# Side-chain swaps in a nanobody against thioredoxin

The target was thioredoxin from Rhodocyclales.

Target sequence: MNALPLPELLVVCLCAEWCGTCREYRAGFEALAAQWPQAGFHWVDVEDDADVAGDLDIENFPTLLIQRGDVVLFFGTMLPQHVFLQRTLETLTALGDDEARAYAFANDERRAWQQECNLRPALAKHLARKAA

Starting nanobody: QVQLQESGGGLVQAGGSLRLSCTTSGFTTDDYRLSWFRQAPGEEREFVGRIIVVSGILRYADSVKGRFTISRDNAKNTFYLQMNSLKTEDTAVYYCAAYDEDANRLYWGQGTQVTVSS

Co-folded model of the target and the binder:
Amino acid sequence: MNALPLPELLVVCLCAEWCGTCREYRAGFEALAAQWPQAGFHWVDVEDDADVAGDLDIENFPTLLIQRGDVVLFFGTMLPQHVFLQRTLETLTALGDDEARAYAFANDERRAWQQECNLRPALAKHLARKAA
Amino acid sequence: QVQLQESGGGLVQAGGSLRLSCTTSGFTTDDYRLSWFRQAPGEEREFVGRIIVVSGILRYADSVKGRFTISRDNAKNTFYLQMNSLKTEDTAVYYCAAYDEDANRLYWGQGTQVTVSS
């Protein structure tokens, strides 16, 4: 039985349940997900979902990862007001495929994200395990 | 500046015990969480257990419940992971991590190797 593929646009929040900022951020993250039905919004807990968070260099919460296909477009801490995530998504989704790729490879930091922060394989494996 | 240093790893036979230490420095309050994670070669990182330092509230992964215990020394600068009834699947690099809630900052140690032989 094959799991359904993840959506092209992934929006991942890396957080912890015991972090007060994270607990306050979650409801708005889920509400924003309802406004983006074409995207996969995923809450990744550093304890419960350590297999997904893996080697990612998480220093602060909330940490957001946004990718389109296998192209990582954002990895970093975001201010905990959901307007910032919404504006970021609007900007990144306005890019065409060629523009998004150019953006993703435009500097050393973003090129490193392509090697280090592509969460799609780990997330797919994680979701397949939970479905079993 | 916050620093974490693991120690106490080594080779141990299955069924044996080992105690890891995580020495902390640079914290000004107990308003932080101290966690243990482990990662075997070629495997994803796995949560082991956590203490909420100010309250002493503990949580363990199901795979280690009843075998592993987290505690803190009387001088309050070292946390222990007591590992009993060790199995070969416990073989991994063990990391301590600390989350400072006031600074919103997660810190990692460098890790210590535990090898459980059959």
């Amino acid at each position: 039985m094959n799991a359904l593929p993840l959506p092209e646009l992934l929006v991942v929040c890396l957080c912890a349940e015991w972090c007060g900022t994270c607990r306050e951020y979650r409801a708005g993250f889920e509400a924003l997900a309802a406004q983006w039905p074409q995207a996969g919004f995923h809450w990744v807990d550093v304890e419960d979902d350590a297999d997904v968070a893996g080697d990612l260099d998480i220093e602060n919460f909330p940490t957001l990862l946004i990718q389109r296909g296998d192209v990582v477009l954002f990895f970093g801490t975001m201010l905990p007001q959901h307007v910032f995530l919404q504006r970021t998504l609007e900007t990144l989704t306005a890019l065409g495929d060629d523009e998004a790729r150019a953006y993703a490879f435009a500097n050393d930091e973003r090129r490193a994200w392509q090697q280090e922060c592509n969460l799609r394989p780990a997330l797919a494996k994680h979701l397949a395990r939970k479905a079993a | 500046q916050v620093q974490l240093q693991e120690s106490g790893g080594g080779l141990v036979q299955a069924g044996g015990s080992l105690r890891l230490s995580c020495t902390t420095s640079g914290f000004t309050t107990d308003d932080y969480r101290l966690s243990w994670f482990r990662q075997a070669p070629g495997e994803e990182r796995e949560f082991v257990g956590r203490i909420i330092v100010v309250s002493g509230i503990l949580r363990y992964a199901d795979s280690v419940k009843g075998r592993f215990t987290i505690s803190r020394d009387n001088a309050k600068n070292t946390f222990y992971l007591q590992m009993n009834s060790l199995k070969t699947e416990d073989t991994a690099v063990y990391y301590c991590a600390a989350y400072d809630e006031d600074a919103n900052r997660l810190y990692w140690g460098q890790g210590t190797q535990v090898t459980v032989s059959s």

Every structure and every effect on binding described here was predicted by computation, and none was measured.

## CDR3 and the target's loops

The first mutant combined Y99N/N104S/R105Y in the nanobody's CDR3 (numbered sequentially along the chain) and was predicted to bind far worse than the start. In the starting design, Y99 had rested against target W18, C19 and F61, N104 had hydrogen-bonded to target N60 and the F61 backbone, and R105 had formed a salt bridge with target E59. The mutant could not be placed reliably on the target. With an aromatic ring, an amide and a charge removed together, no single swap could be blamed.

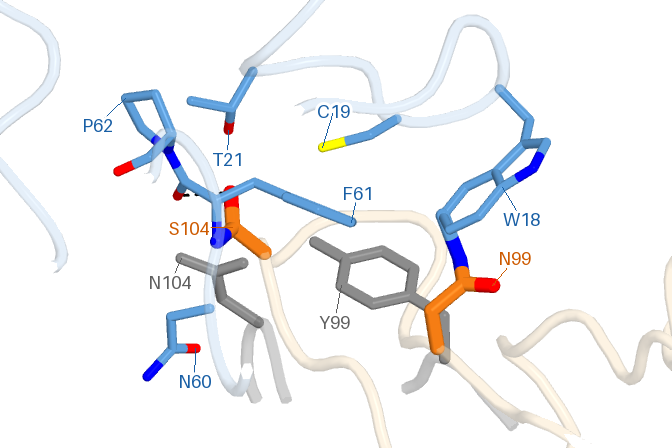
The Y99N and N104S swaps are shown with old side chains in gray, new ones in orange, and target residues including W18, C19, N60 and F61 in blue. In every panel, a dashed line is a polar contact in that particular model; the discussion ignores those that don't recur across predictions.

L106F, also in CDR3, underperformed the start in silico by a wide margin. The leucine had lain against target I58 and E59 while its backbone hydrogen-bonded to that of E59. With phenylalanine, no dependable binding arrangement emerged. Both side chains are hydrophobic, so the likelier problem was shape: a larger, rigid ring may not have fitted where the two backbones met.

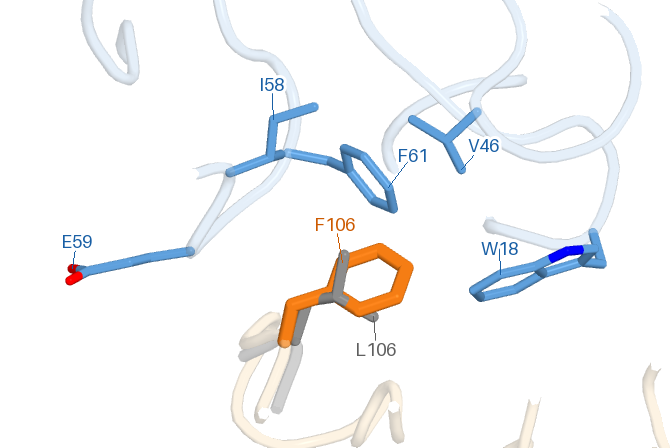
The L106F swap is shown among target W18, V46, I58, E59 and F61.

## CDR1 beside target W18

The CDR1 swap R33V was predicted to be beneficial. Arginine had leaned on target W18 and hydrogen-bonded to its backbone. Valine kept the packing without that bond, and a hydrogen bond from the nanobody's N104 backbone to target N60 also disappeared, so the contacts alone did not explain the gain. A compact, nonpolar side chain may simply have suited the tryptophan better than a long, charged one. This mutant became the current lead.

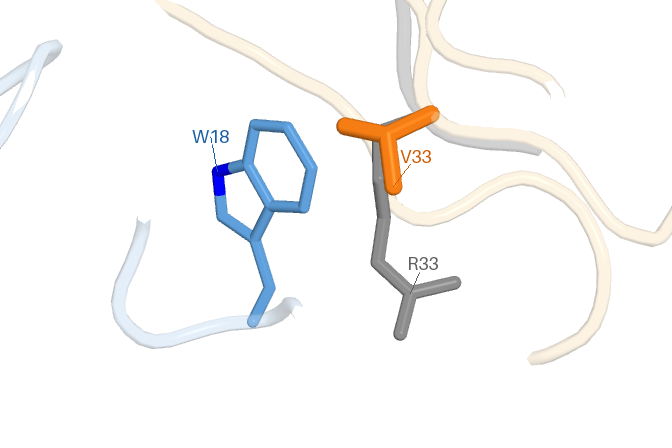
The R33V swap is shown next to target W18.

## Individual positions along CDR3

Adding R105Y to the current lead lowered predicted affinity. In this background, R105 only grazed target E59 and N60, whereas tyrosine settled against E59. Elsewhere, nanobody E44 gained a salt bridge to target R129, and nanobody R50 lost its packing against target W18. These mixed changes gave no clear cause, although a positive charge near the acidic E59 may have been useful even without a steady salt bridge.

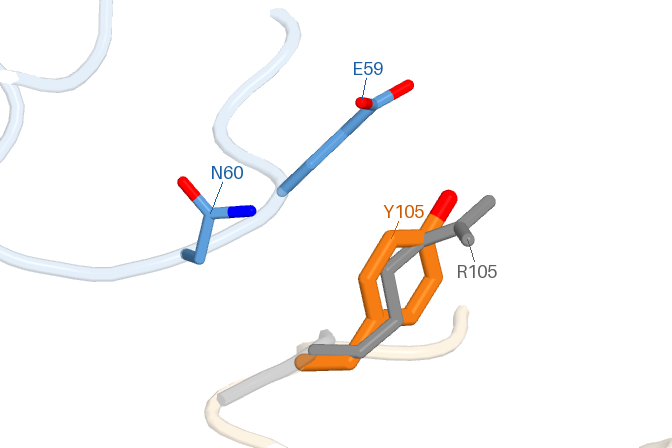
The R105Y swap is shown with target E59 and N60.

With Y99N alone, the nanobody was much less likely to bind, by the model. The tyrosine had spanned target W18, C19 and F61, and the mutant had no trustworthy placement. Small, polar asparagine probably could not cover this largely aromatic patch. The result showed that one of the first mutant's swaps could cause a large predicted loss unaided, though it did not clear the other two.

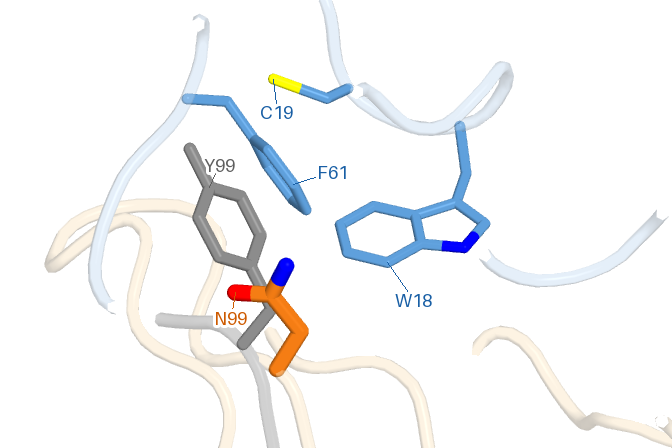
The Y99N swap is shown facing target W18, C19 and F61.

The E101I mutant was predicted to bind worse than the current lead. Glutamate had hydrogen-bonded to the backbone of target G20, while isoleucine made no lasting contact. Nanobody Y99 also lost touch with target C19, as did framework R45 with target G54 and D55. A branched, hydrophobic residue here may have shifted how the nanobody sat, so the lost hydrogen bond was not necessarily the cause.

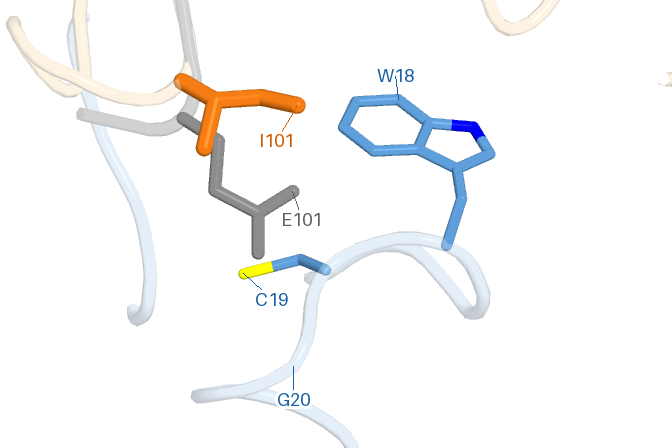
The E101I swap is shown near target W18, C19 and G20.

## CDR2 and the acidic patch

R50K/R59N/Y99V, which joined two CDR2 swaps to one in CDR3, was predicted to be strongly deleterious. In the current lead, R50 had lain against target W18 and E47 and formed a salt bridge with E47, while R59 had paired with both target E47 and D48. The mutant altered both arginines along with the ring at position 99, and it yielded no credible complex. Any of the three swaps could have contributed.

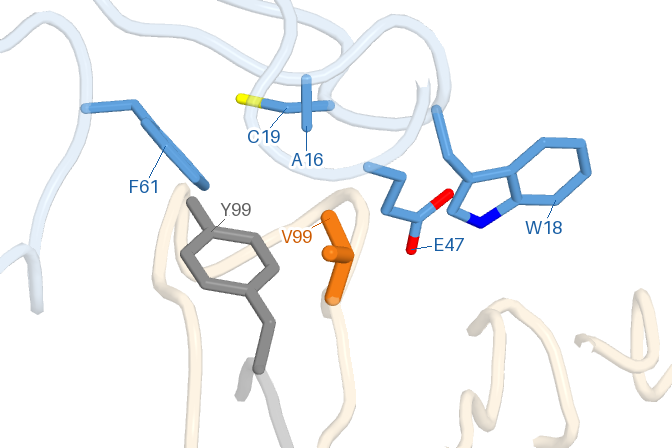
The Y99V swap is shown with target A16, W18, C19, E47 and F61.

R59N by itself also gave far lower predicted affinity. Where arginine had made salt bridges to target E47 and D48, the asparagine mutant had no well-defined position on the target. Being shorter and neutral, asparagine presumably offered neither the reach nor the charge to engage those neighboring carboxylates.

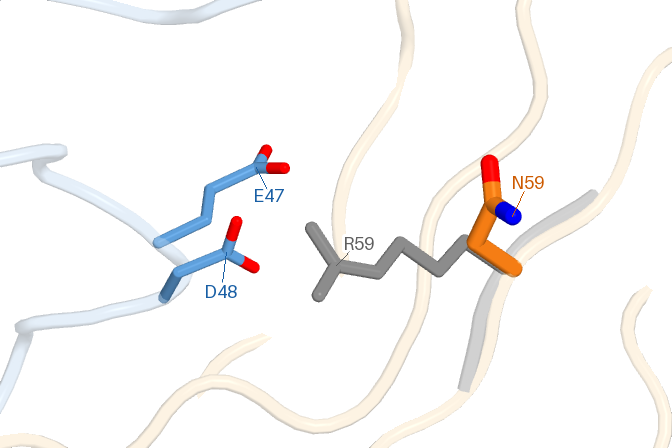
The R59N swap is shown opposite target E47 and D48.

The mutant R59T/Y99R/L106V heavily underperformed the current lead in silico. Its binding geometry was too uncertain for new contacts to be read. Chemically, threonine removed the charge facing target E47 and D48, arginine brought a charge to the patch around target W18 and F61, and valine shortened the side chain beside target I58. Each was a plausible liability, but their effects could not be separated.

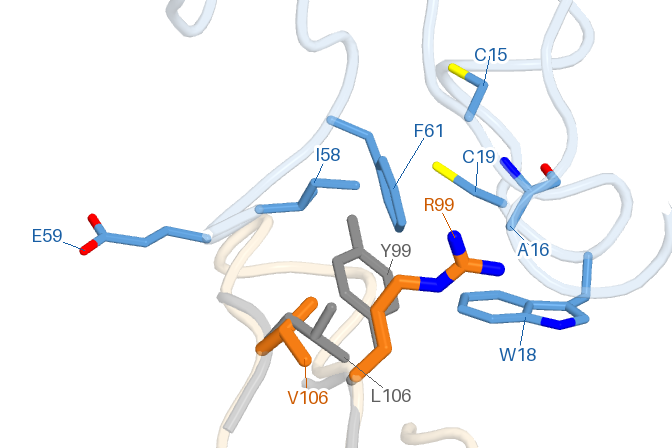
The Y99R and L106V swaps are shown with the mutant overlaid on the earlier design's pose, near target W18, C19, I58, E59 and F61.

## The three CDRs around target W18

V33M/I52K/N104A changed one residue in each CDR and was predicted to bind much worse. Beforehand, V33 had sat against target W18, I52 had only brushed it, and N104 had contacted target N60 and hydrogen-bonded to the F61 backbone. No convincing complex was obtained afterward. Alanine cannot make a side-chain hydrogen bond, but the longer methionine or the added lysine charge might equally have been responsible.

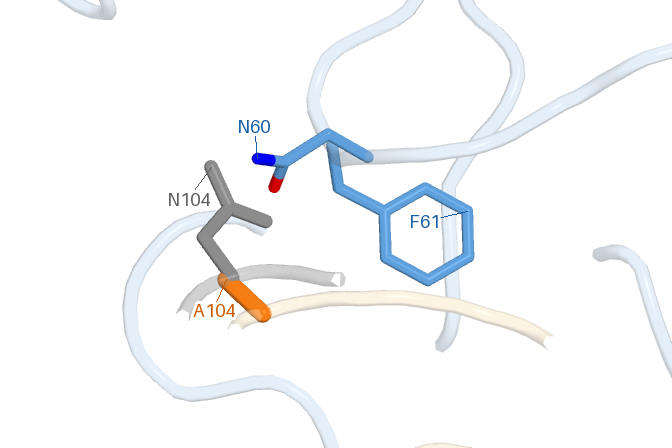
The N104A swap is shown beside target N60 and F61.

Y32I/I52E/E101K likewise changed one residue in each CDR, and it was predicted to bind much better. Position 32 had no persistent target contact before or after, and position 52 still only skimmed target W18. K101 gave up glutamate's hydrogen bond to target G20 and made just a glancing contact with W18. Farther away, framework E44 gained a salt bridge to target R129.

These contacts did not account for so large a gain, especially as the same bridge had appeared with R105Y. The rearranged charges or a change in loop shape may have helped, but no swap was tested alone. The result did show that the bond to target G20 was dispensable in this combination. The mutant became the current lead, carrying all three swaps forward with R33V.

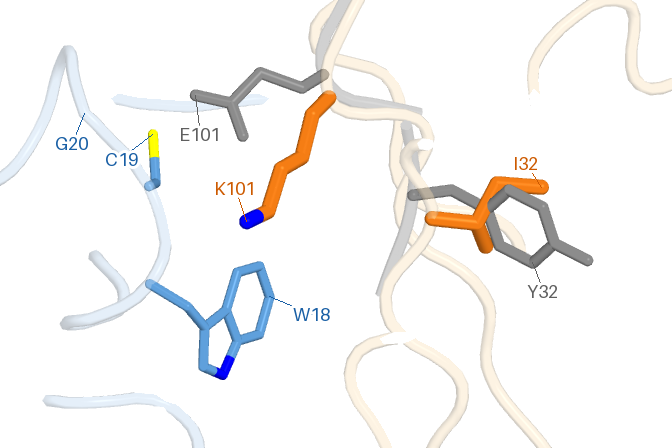
The E101K and Y32I swaps are shown with target W18, C19 and G20.

## CDR2 in and around the interface

I57S was predicted to be neutral, and the current lead was kept. Neither isoleucine nor serine made sustained contact with the target, which probably explained why exchanging a hydrophobic side chain for a small polar one mattered so little.

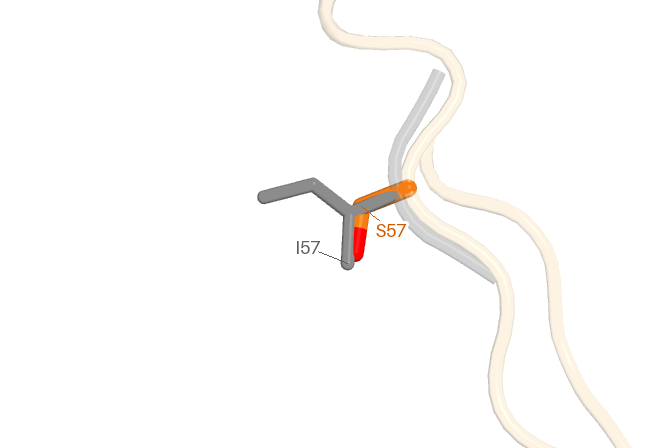
The I57S swap is shown with no target residue near enough to be drawn.

By the model, R59Y made the nanobody far less likely to bind. The salt bridges to target E47 and D48 vanished, and tyrosine found no stable contact in their place. The nanobody's N104 backbone regained its hydrogen bond to target N60, which evidently did not compensate. Together with R59N, this suggested that neither polarity nor bulk could stand in for the charged arginine.

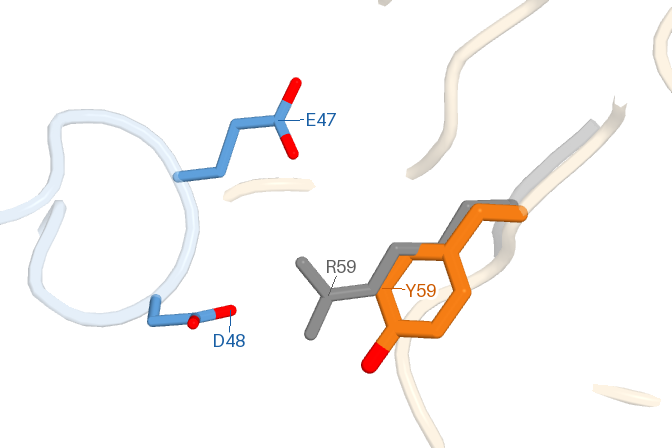
The R59Y swap is shown with target E47 and D48.

Predicted affinity was far lower with R50I. Arginine had served two roles, packing against target W18 and E47 and pairing with the charge of E47. The isoleucine mutant could not be positioned with any certainty. A short hydrocarbon side chain cannot form that salt bridge, and it may have fallen short of the tryptophan too.

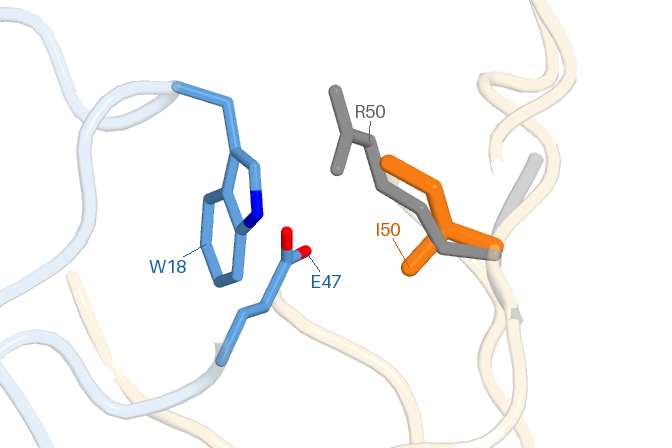
The R50I swap is shown near target W18 and E47, with the mutant overlaid on the earlier design's pose.

R50K, at the same position, was predicted to be severely deleterious. Lysine retained the positive charge, yet this mutant also lacked a reliable binding mode. Charge alone therefore seemed insufficient. Arginine's longer reach and flat guanidinium group, which can donate several hydrogen bonds, may have let it engage target E47 and W18 at once.

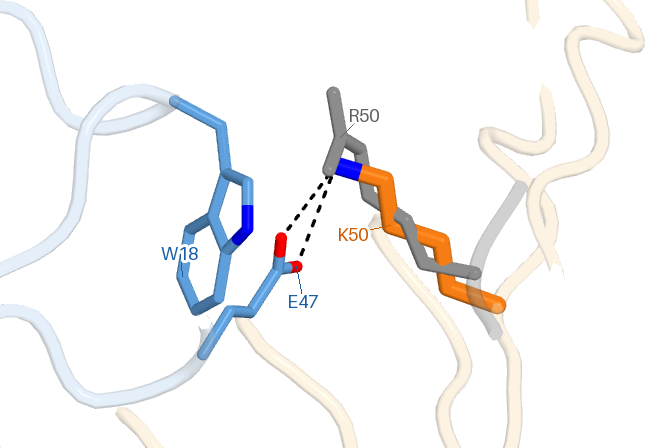
The R50K swap is shown beside target W18 and E47.

## The interface as a whole

The best design of the series carried Y32I/R33V/I52E/E101K and was predicted to bind far better than the start, with moderate confidence in its modelled interface.

Final nanobody: QVQLQESGGGLVQAGGSLRLSCTTSGFTTDDIVLSWFRQAPGEEREFVGRIEVVSGILRYADSVKGRFTISRDNAKNTFYLQMNSLKTEDTAVYYCAAYDKDANRLYWGQGTQVTVSS

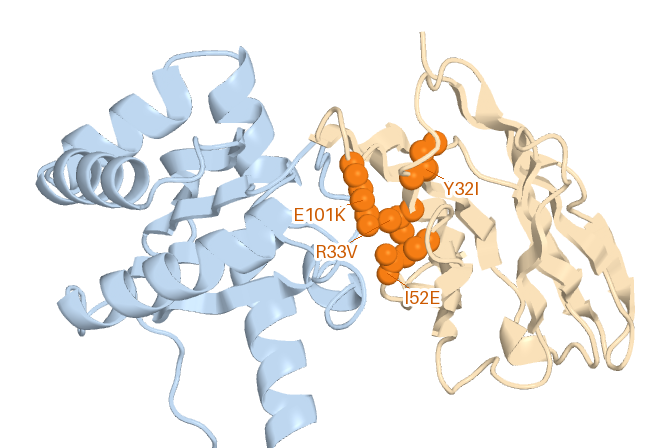
The whole final complex is shown with the target in pale blue, the nanobody in pale orange, and side chains that differ from the start as orange spheres.

The predictions favored a binder with arginines at positions 50 and 59 facing the target's acidic E47 and D48. They also favored tyrosine at 99 over target W18, C19 and F61, valine rather than arginine at 33 beside W18, and leucine at 106 against target I58 and E59, where the backbones paired. Binder N104 supplied a hydrogen bond to target F61, though its contribution was never isolated.

The framework completed the modelled interface, with F37 on target A50, F47 on target E47, R45 along target D51, G54 and D55, and E44 forming salt bridges to target K125 and R129. None of these positions was varied. Around the edge, binder I32, E52 and K101 were favored as a set, and position 57 tolerated serine.

The changes to avoid, by these predictions, were replacing either CDR2 arginine (even with lysine at 50), trading the ring at 99 for a small polar group, and enlarging 106 to phenylalanine. Isoleucine at 101 and tyrosine at 105 were also disfavored, though less severely.